The target is fungal mitochondrial cytochrome c oxidase subunit 6.

Target sequence: MVVFASRNVSTYDPHSAARRAYSAQTEESYEDFNRRYTAAFESVDDLFELQRNLNNCFAYDMTPSVETVTAALHACRRVDDFATAVRVFEAVKEKTNAQQYGEYMAALKPVKEELSIPTKEELGL

Starting minibinder: QPPDDIWEELVEAVKALAEAKEDGDDDKAKKALAKLSPAAKEALRMALEGYDESEDWFDLRSFRRRQ

Modelled complex:
Amino acid sequence: MVVFASRNVSTYDPHSAARRAYSAQTEESYEDFNRRYTAAFESVDDLFELQRNLNNCFAYDMTPSVETVTAALHACRRVDDFATAVRVFEAVKEKTNAQQYGEYMAALKPVKEELSIPTKEELGL
Amino acid sequence: QPPDDIWEELVEAVKALAEAKEDGDDDKAKKALAKLSPAAKEALRMALEGYDESEDWFDLRSFRRRQ
């Protein structure tokens, strides 16, 4: 199995004793990750902050939850960035396998219909 | 009456394109695209082709490919 790395983060740090017997991956839980990014997307009011938060969010090994993606799509609407909204679906696709992508798209269908966002495939141009 | 922002222009165009595809009416599709403002046309192009500056998005995706 090939491991794609955050390998510049040490999984063994002998200088970190008790509490840091964890790997160098004592970053936030999935729940905390999603809470933080959902809040960030809900507060975004300009294009640069939208795209900065999207880049940072999707850089993690964790795939953002449906709630987090929904907040990101609403942020795209608020800043009038249709192109980025379409590309958010592509970003989800890249972070998931085919089964997971289908589950995400089914769960995102309400917001996709509310905001009338097509996928790139649906644009068919 | 023209929409107030690019998003609404594109929503109308996407609806017209979907109807044109269902009806097999290429002229309807062409008319819907032709009436888009220059800014809406550019947003549509970006959605389909991407941007050089938005290739930071692609960098994130290449980093994330695993089983």
């Amino acid at each position: 199995m090939v491991v794609f790395a955050s390998r510049n983060v040490s999984t063994y740090d002998p200088h970190s004793a008790a509490r840091r017997a964890y790997s160098a991956q004592t970053e936030e839980s999935y729940e905390d990750f999603n809470r933080r990014y959902t809040a960030a997307f809900e507060s975004v009011d300009d294009l640069f902050e939208l795209q900065r938060n999207l880049n940072n969010c999707f850089a993690y090994d964790m795939t953002p939850s449906v709630e987090t993606v929904t907040a990101a799509l609403h942020a795209c609407r608020r800043v009038d960035d249709f192109a980025t909204a379409v590309r958010v679906f592509e970003a989800v696709k890249e972070k998931t396998n085919a089964q997971q992508y289908g589950e995400y798209m089914a769960a995102l269908k309400p917001v996709k219909e509310e905001l009338s966002i097509p996928t790139k495939e649906e644009l068919g141009l | 009456q023209p929409p107030d922002d690019i998003w609404e222009e594109l929503v109308e165009a996407v609806k017209a394109l979907a109807e044109a595809k269902e009806d097999g009416d290429d002229d309807k599709a062409k008319k819907a695209l032709a009436k888009l403002s220059p800014a809406a046309k550019e947003a549509l192009r970006m959605a389909l082709e991407g941007y050089d500056e938005s290739e930071d998005w692609f960098d994130l995706r290449s980093f994330r490919r695993r089983q």

All structures and binding outcomes here are computed predictions, and none has been measured.

What does Ala47Tyr do to the starting design? Ala47, in the binder's third helix, rests against target Ala83 and Val86.

Prediction: The candidate ranks worse and is set aside. Tyrosine keeps those partners and reaches target Leu123 and Leu125, but the binder shifts. Its Leu44 and Leu48 leave Leu123, and its Glu8 loses a salt bridge to target Arg77. The ring probably needs more room than this spot offers.

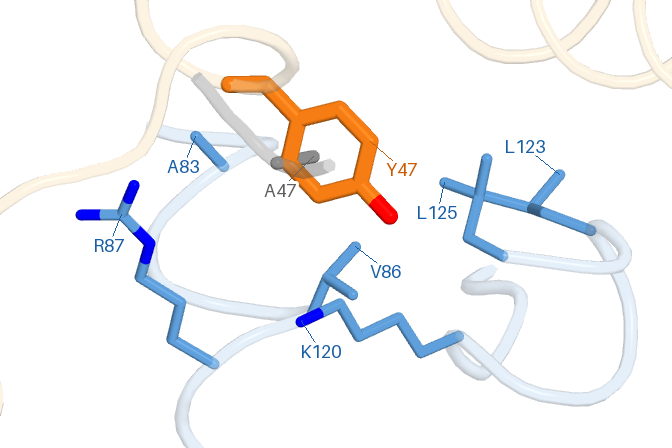
Ala47Tyr near target Ala83, Val86, Leu123 and Leu125, with the old side chain gray, the new one orange and target residues blue. Throughout, dashed lines are the polar contacts of just the one model drawn; some don't hold up in repeat predictions, and the text doesn't count them.

How about Leu44Met, a turn earlier in the same helix? Leu44 touches target Leu123.

Prediction: The mutation is harmless but brings no gain, so leucine stays. Methionine meets the same Leu123, suggesting that either of these similarly sized hydrophobic side chains can do the job.

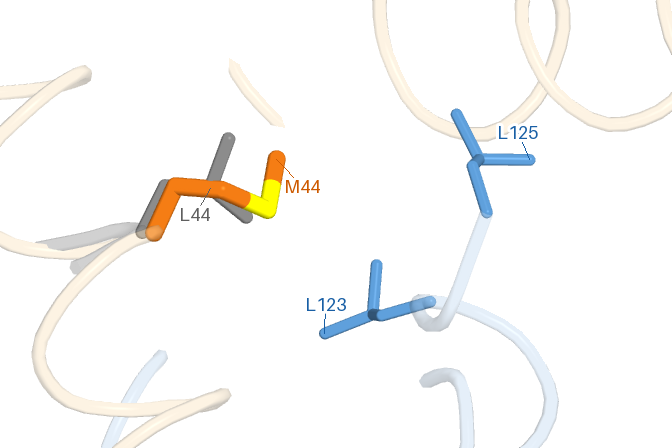
Leu44Met beside target Leu123 and Leu125.

What happens with Leu60Ala? Leu60 lies in a binder loop and has no consistent partner on the target.

Prediction: The ranking is about the same, and the mutation is not kept. Alanine touches target Glu94, while binder Phe58 picks up contacts with target Gln51, Leu54 and Asn55. Extra contacts in a model do not necessarily make a better design.

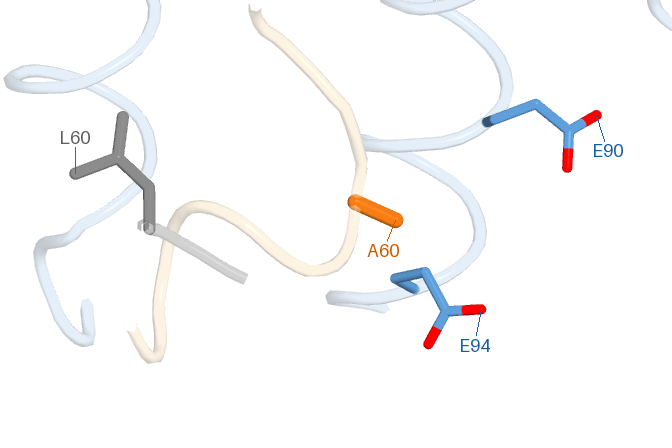
Leu60Ala near target Glu90 and Glu94, with the old binder laid onto the new pose.

How does Ile6Val/Ala43Phe/Ala47Arg/Ser54Ala fare? In the binder's first helix, Ile6 makes a backbone hydrogen bond to target Asp80. In the third, Ala43 grazes target Ala83, and Ala47 sits against target Ala83 and Val86. Loop residue Ser54 has no lasting contact.

Prediction: This candidate scores far below the starting design and is dropped. It cannot be placed reliably on the target, so there are no new contacts to read. Crowding from two large replacements for alanine is plausible, though no single mutation can be blamed.

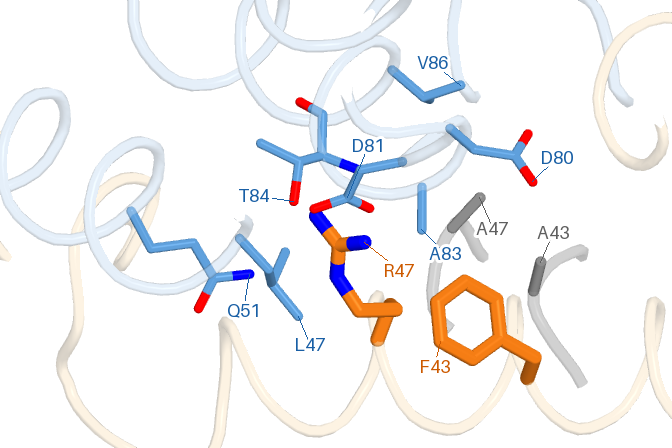
Ala47Arg and Ala43Phe laid onto the earlier design's pose, near target Asp80, Asp81, Ala83, Thr84 and Val86.

What does Phe58Leu change? The binder's Phe58 is a loop residue that leans on target Arg87.

Prediction: It ranks about level with the starting design, which is retained. Leucine holds on to Arg87 and adds target Ala91, and neighboring binder Trp57 gains target Gln51 and Arg87. An aromatic ring seems dispensable at position 58 in this pose.

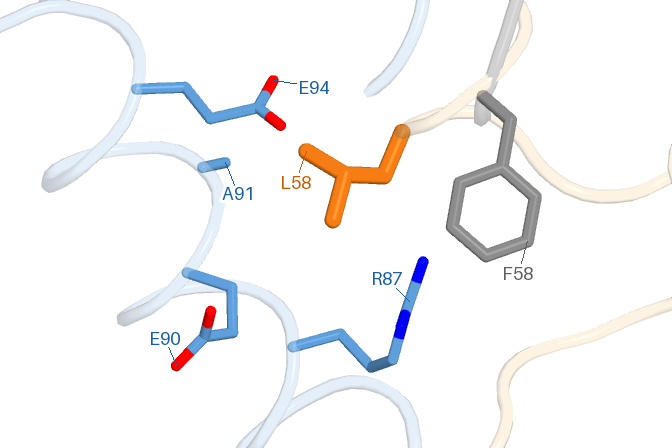
Phe58Leu with target Arg87, Glu90, Ala91 and Glu94, the old binder superimposed on the new pose.

And Trp57Arg, next door? Trp57 makes hydrophobic contact with target Leu54 and Ala91.

Prediction: The candidate ranks better and becomes the working design. Arginine trades those contacts for a hydrogen bond to the backbone of the target's Phe58, and the binder repositions. Its Met46 backbone now bonds to target Arg87, while its Tyr51 meets target Glu90 through packing and a backbone hydrogen bond. Replacing a rigid ring with a flexible polar side chain may let this whole stretch settle more favorably.

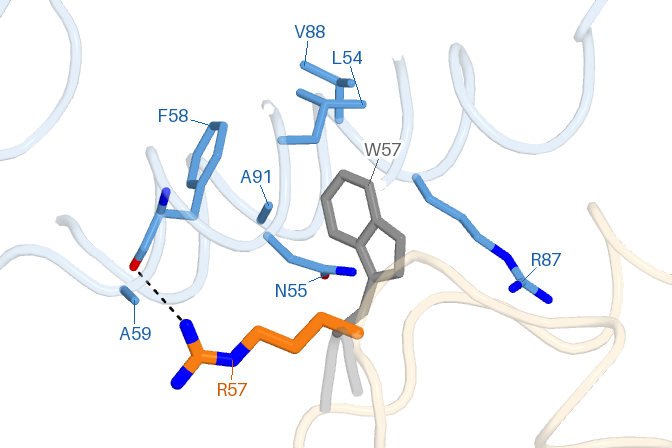
Trp57Arg among target Leu54, Asn55, Phe58, Arg87 and Ala91.

Where does Leu10Met/Asp56Asn land? Leu10, in the binder's first helix, lies against target Phe82, and loop residue Asp56 just brushes target Asn55.

Prediction: It scores about even with the working design, and neither mutation is adopted. Both new residues keep the old contacts. Methionine apparently covers Phe82 as leucine does, and the charge at position 56 seems to matter little at this stage.

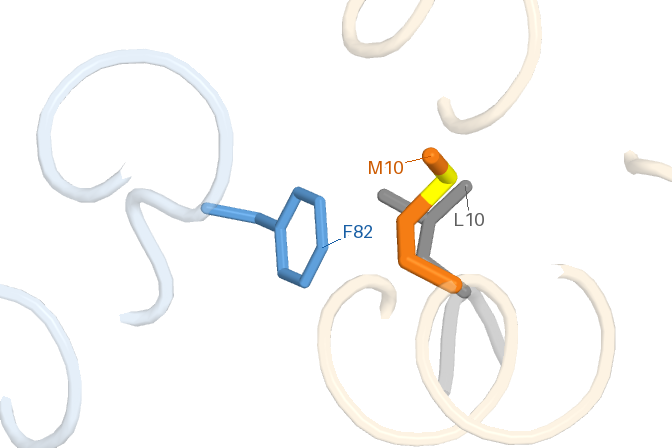
Leu10Met beside target Phe82.

What comes of Leu10Pro/Leu48Pro? Both leucines sit in binder helices, Leu10 touching target Phe82 and Leu48 touching target Leu123.

Prediction: The pair is very harmful and is discarded. No trustworthy placement on the target emerges. Proline lacks the backbone NH that helical hydrogen bonding needs, so disrupted helices are a reasonable guess, although the two mutations cannot be judged separately.

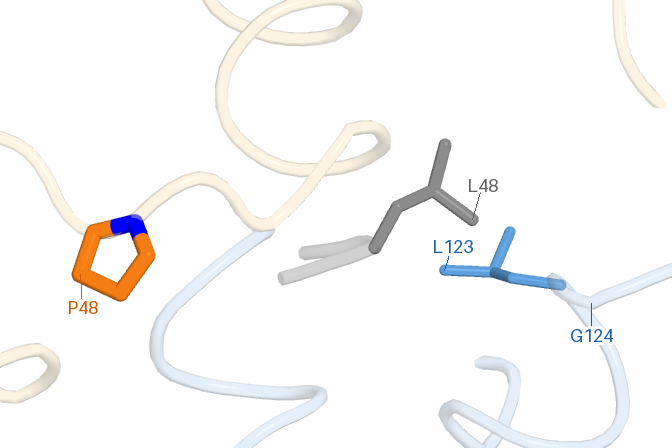
Leu48Pro near target Leu123 and Gly124, with the candidate laid onto the earlier design's pose.

What about Leu10Phe/Ala47Ile? Binder Leu10 contacts target Phe82, while binder Ala47 faces target Ala83 and Val86.

Prediction: This ranks far worse, leaving the working design unchanged. The new side chains keep those partners, and isoleucine adds target Leu123, but the pose moves. Binder Leu48 loses Leu123, and the backbones of binder Glu49 and Tyr51 lose hydrogen bonds to target Lys120 and Glu90. The resemblance to Ala47Tyr points toward excess bulk at position 47, though Phe10 may contribute.

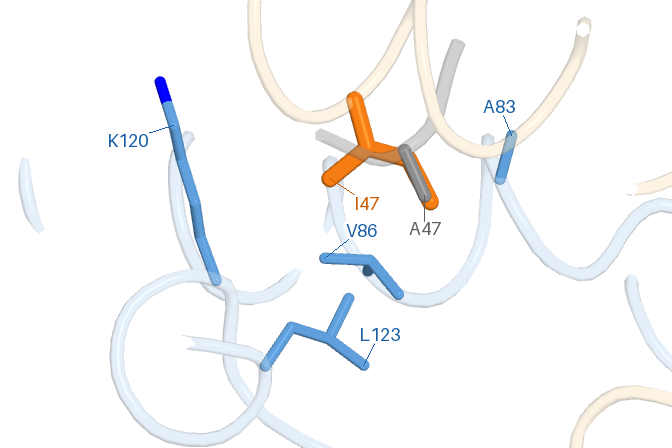
Ala47Ile with target Ala83, Val86, Lys120 and Leu123.

How does Val11Thr/Gly50Gln compare? Val11, in the binder's first helix, touches target Ser116. Gly50, in the loop after the third helix, hydrogen-bonds through its backbone to target Arg87.

Prediction: It scores below the working design and is not kept. Threonine still meets Ser116, but glutamine loses the Arg87 bond and only skims target Lys120. Binder Ile6, Glu8 and Glu49 also lose their polar links to target Asp80, Arg77 and Lys120. Gains elsewhere, including a salt bridge from binder Arg57 to target Glu94, do not compensate. Glutamine may favor a different loop shape, but its effect is not isolated.

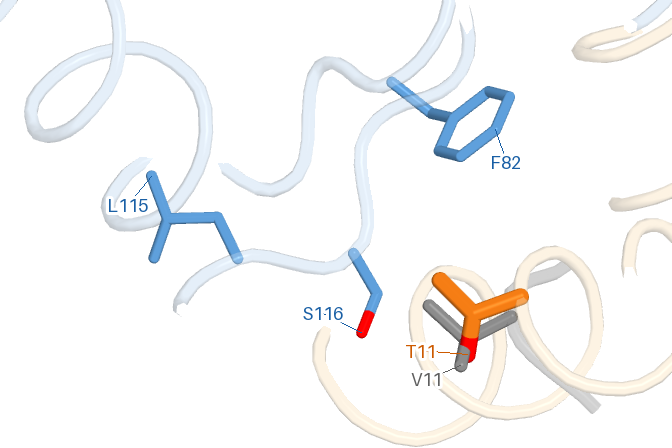
Val11Thr near target Phe82, Leu115 and Ser116.

What is the effect of Asp4Arg/Met46Leu/Glu49Met/Gly50Pro? Asp4, near the binder's N-terminus, has no regular target partner. The others, around the end of the third helix, make backbone hydrogen bonds: Met46 and Gly50 to target Arg87, and Glu49 to target Lys120.

Prediction: The combination is helpful, and all four mutations enter the working design. The Met49 backbone bonds to both Arg87 and Lys120, Leu46 and Pro50 touch the target only lightly, and Arg4 still has no partner. Binder Arg57 gains a backbone bond to Arg87 as binder Tyr51 loses its bond to target Glu90. Proline may steady a useful loop shape, but the credit belongs to the set.

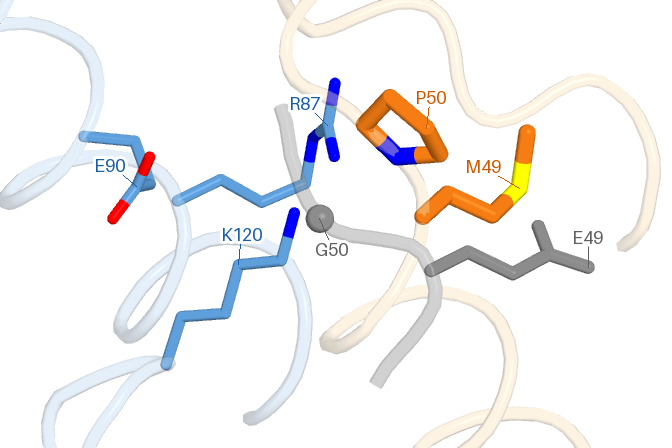
Glu49Met and Gly50Pro with target Arg87, Glu90 and Lys120.

What does Tyr51Pro do, one step along the loop? Tyr51 lies across target Glu90, Ala91 and Glu94.

Prediction: The candidate ranks worse, so tyrosine stays. Proline makes no sustained contact with the target. The likely cost is leaving this stretch of target helix uncovered, and a second consecutive proline may also restrict the loop too much.

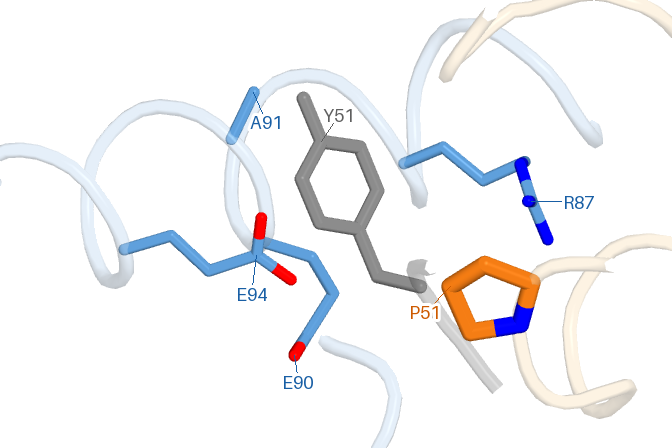
Tyr51Pro opposite target Arg87, Glu90, Ala91 and Glu94.

How does the design respond to Ala43Ser? Ala43, in the binder's third helix, is only just in contact with target Ala83.

Prediction: The mutation is harmless, with about the same ranking, and is not carried forward. Serine's hydroxyl hydrogen-bonds to the Ala83 backbone. That bond may only repay the cost of taking the hydroxyl out of water.

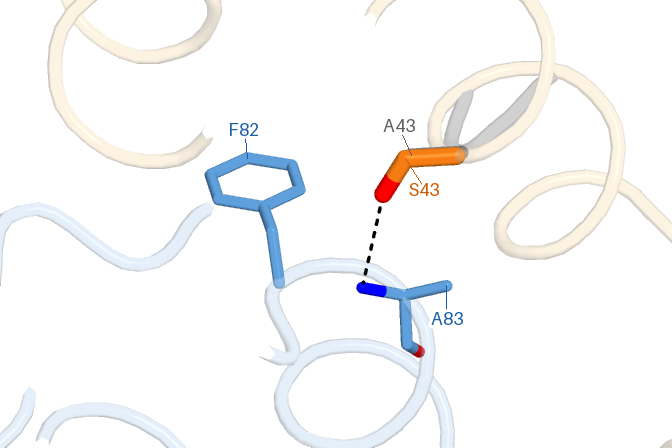
Ala43Ser beside target Phe82 and Ala83.

What follows from Leu48Val/Leu60Tyr? Binder Leu48 touches target Leu123 and makes a backbone hydrogen bond to target Lys120. In the current pose, binder Leu60 rests against target Gln51 and Arg87.

Prediction: This candidate scores above the working design and replaces it. Valine preserves the contacts at position 48, while Tyr60 spreads over target Arg87, Glu90, Ala91 and Glu94, taking over the patch from binder Tyr51. Arg87 also gains a salt bridge with binder Asp56 and packing from binder Met49, and the backbone of binder Phe58 bonds to target Gln51. A broad ring with a polar tip plausibly suits this partly charged surface, though neither mutation is tested alone.

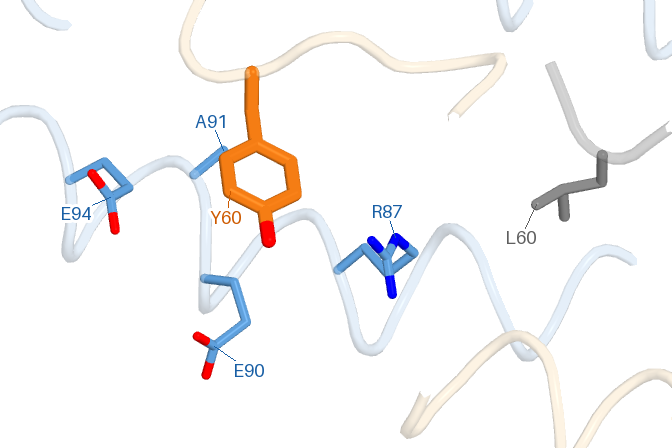
Leu60Tyr with target Arg87, Glu90, Ala91 and Glu94, the old binder laid onto the new pose.

Where does Leu46Lys rank? Leu46, in the binder's third helix, now makes a backbone hydrogen bond to target Arg87.

Prediction: It ranks worse and is dropped. Lysine makes only glancing contact with target Ala83 and Arg87, and binder Met49 loses its hold on target Arg87 and Lys120. A positive charge near Arg87 may unsettle a segment that accommodates uncharged methionine or leucine.

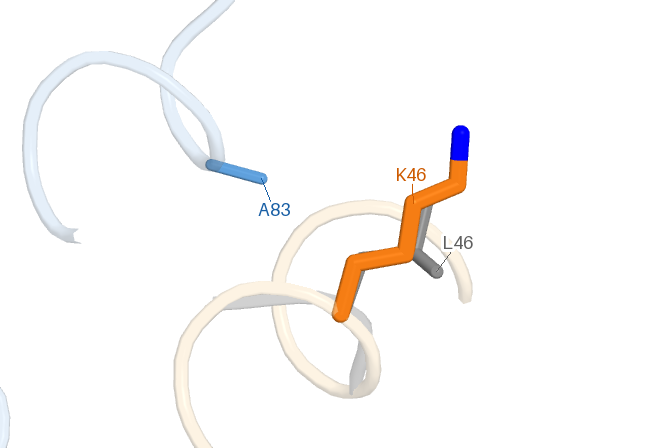
Leu46Lys near target Ala83.

What about Ser62Ala, in the binder's fourth helix? Ser62 lightly touches target Asn55 and Ala59.

Prediction: The ranking is essentially unchanged, and serine is retained. Alanine has no persistent target contact, which suggests that the hydroxyl contributes little at this edge of the interface.

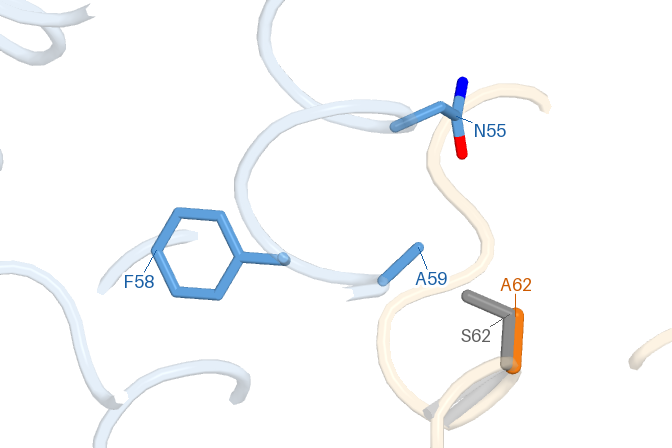
Ser62Ala near target Asn55, Phe58 and Ala59.

How does Ala43Arg turn out? Binder Ala43 still sits at the fringe of target Ala83.

Prediction: The mutation is strongly harmful and is rejected. Arginine reaches the backbone of target Asp80 with a hydrogen bond, and binder Tyr51 meets target Arg87, but binder Met49 loses its contacts with target Arg87 and Lys120. Since serine is tolerated here, arginine's length or charge probably disturbs how the third helix and the following loop sit.

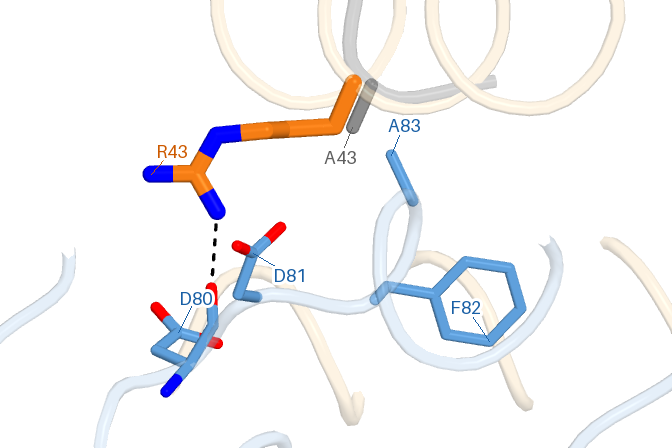
Ala43Arg with target Asp80, Asp81, Phe82 and Ala83.

What happens with Val14Ser? Val14, in the binder's first helix, lies against target Pro118.

Prediction: The candidate scores about level with the working design, which keeps its valine. Serine still touches Pro118. Binder Leu46 and Met49 lose their contacts with target Arg87, while binder Phe58 gains a backbone bond to it, so Arg87 can apparently change partners at little cost.

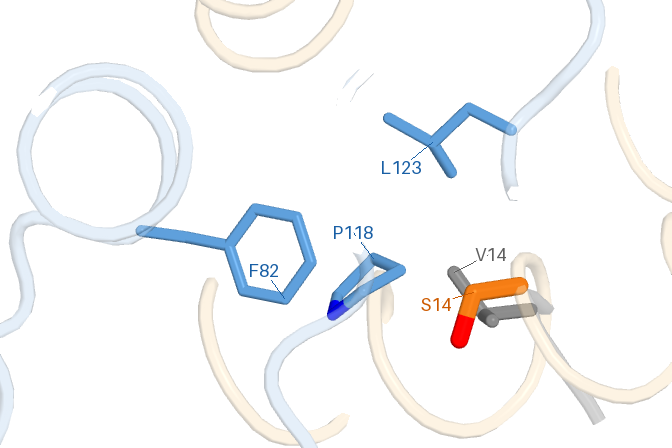
Val14Ser near target Phe82, Pro118 and Leu123.

The best design overall carries Asp4Arg/Met46Leu/Leu48Val/Glu49Met/Gly50Pro/Trp57Arg/Leu60Tyr. It ranks far better than the start, and its interface is predicted with confidence.

Final sequence: QPPRDIWEELVEAVKALAEAKEDGDDDKAKKALAKLSPAAKEALRLAVMPYDESEDRFDYRSFRRRQ

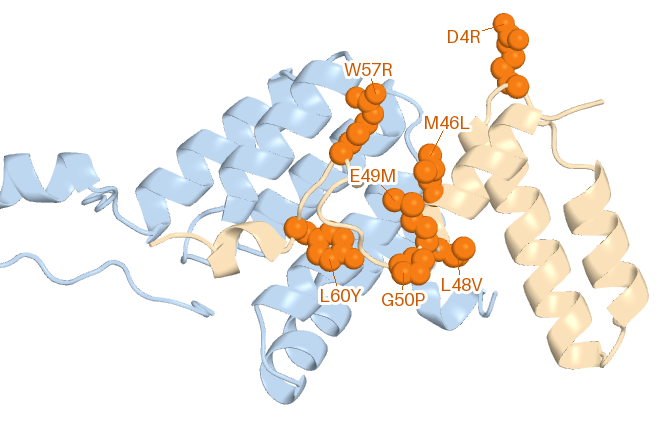
The whole final complex, with the target pale blue, the binder pale orange and side chains that differ from the start shown as orange spheres.

So what does this target want? Around the binder's first helix, the favored models nestle Trp7 among target Cys76, Arg77, Asp80, Asp81, Phe82, Ala85 and Ile117, with a hydrogen bond to the backbone of target Leu115. Binder Asp5 and Glu8 form salt bridges with Arg77. These three binder residues are never mutated, so their importance is inferred from the structures alone. Leucine or methionine at binder position 10 covers target Phe82.

Along the third helix, the predictions favor small residues facing target Ala83 and Val86: alanine at 47, and alanine or serine at 43. Moderately sized hydrophobic side chains at 44 and 48 meet target Leu123, and an uncharged residue suits 46. The backbone around binder positions 48 and 49 stays within hydrogen-bonding reach of target Lys120, and several lower-ranking candidates lose the bond from 49.

In the following loop, the predictions prefer arginine to tryptophan at 57, and a tyrosine over target Glu90, Ala91 and Glu94, supplied first by position 51 and finally by 60. In the final model, binder Phe58 sits against target Leu54, Phe58, Val88 and Ala91. Complementary charges complete the interface, pairing binder Asp56 with target Arg87, binder Arg61 and Arg64 with target Glu94, and binder Arg66 with target Asp61.

The predictions argue against bulky residues at binder positions 43 and 47, lysine at 46, and proline within the contacting helices or in place of a tyrosine that covers the target. Above all, they disfavor gaining a local contact at the price of dislodging the neighbors.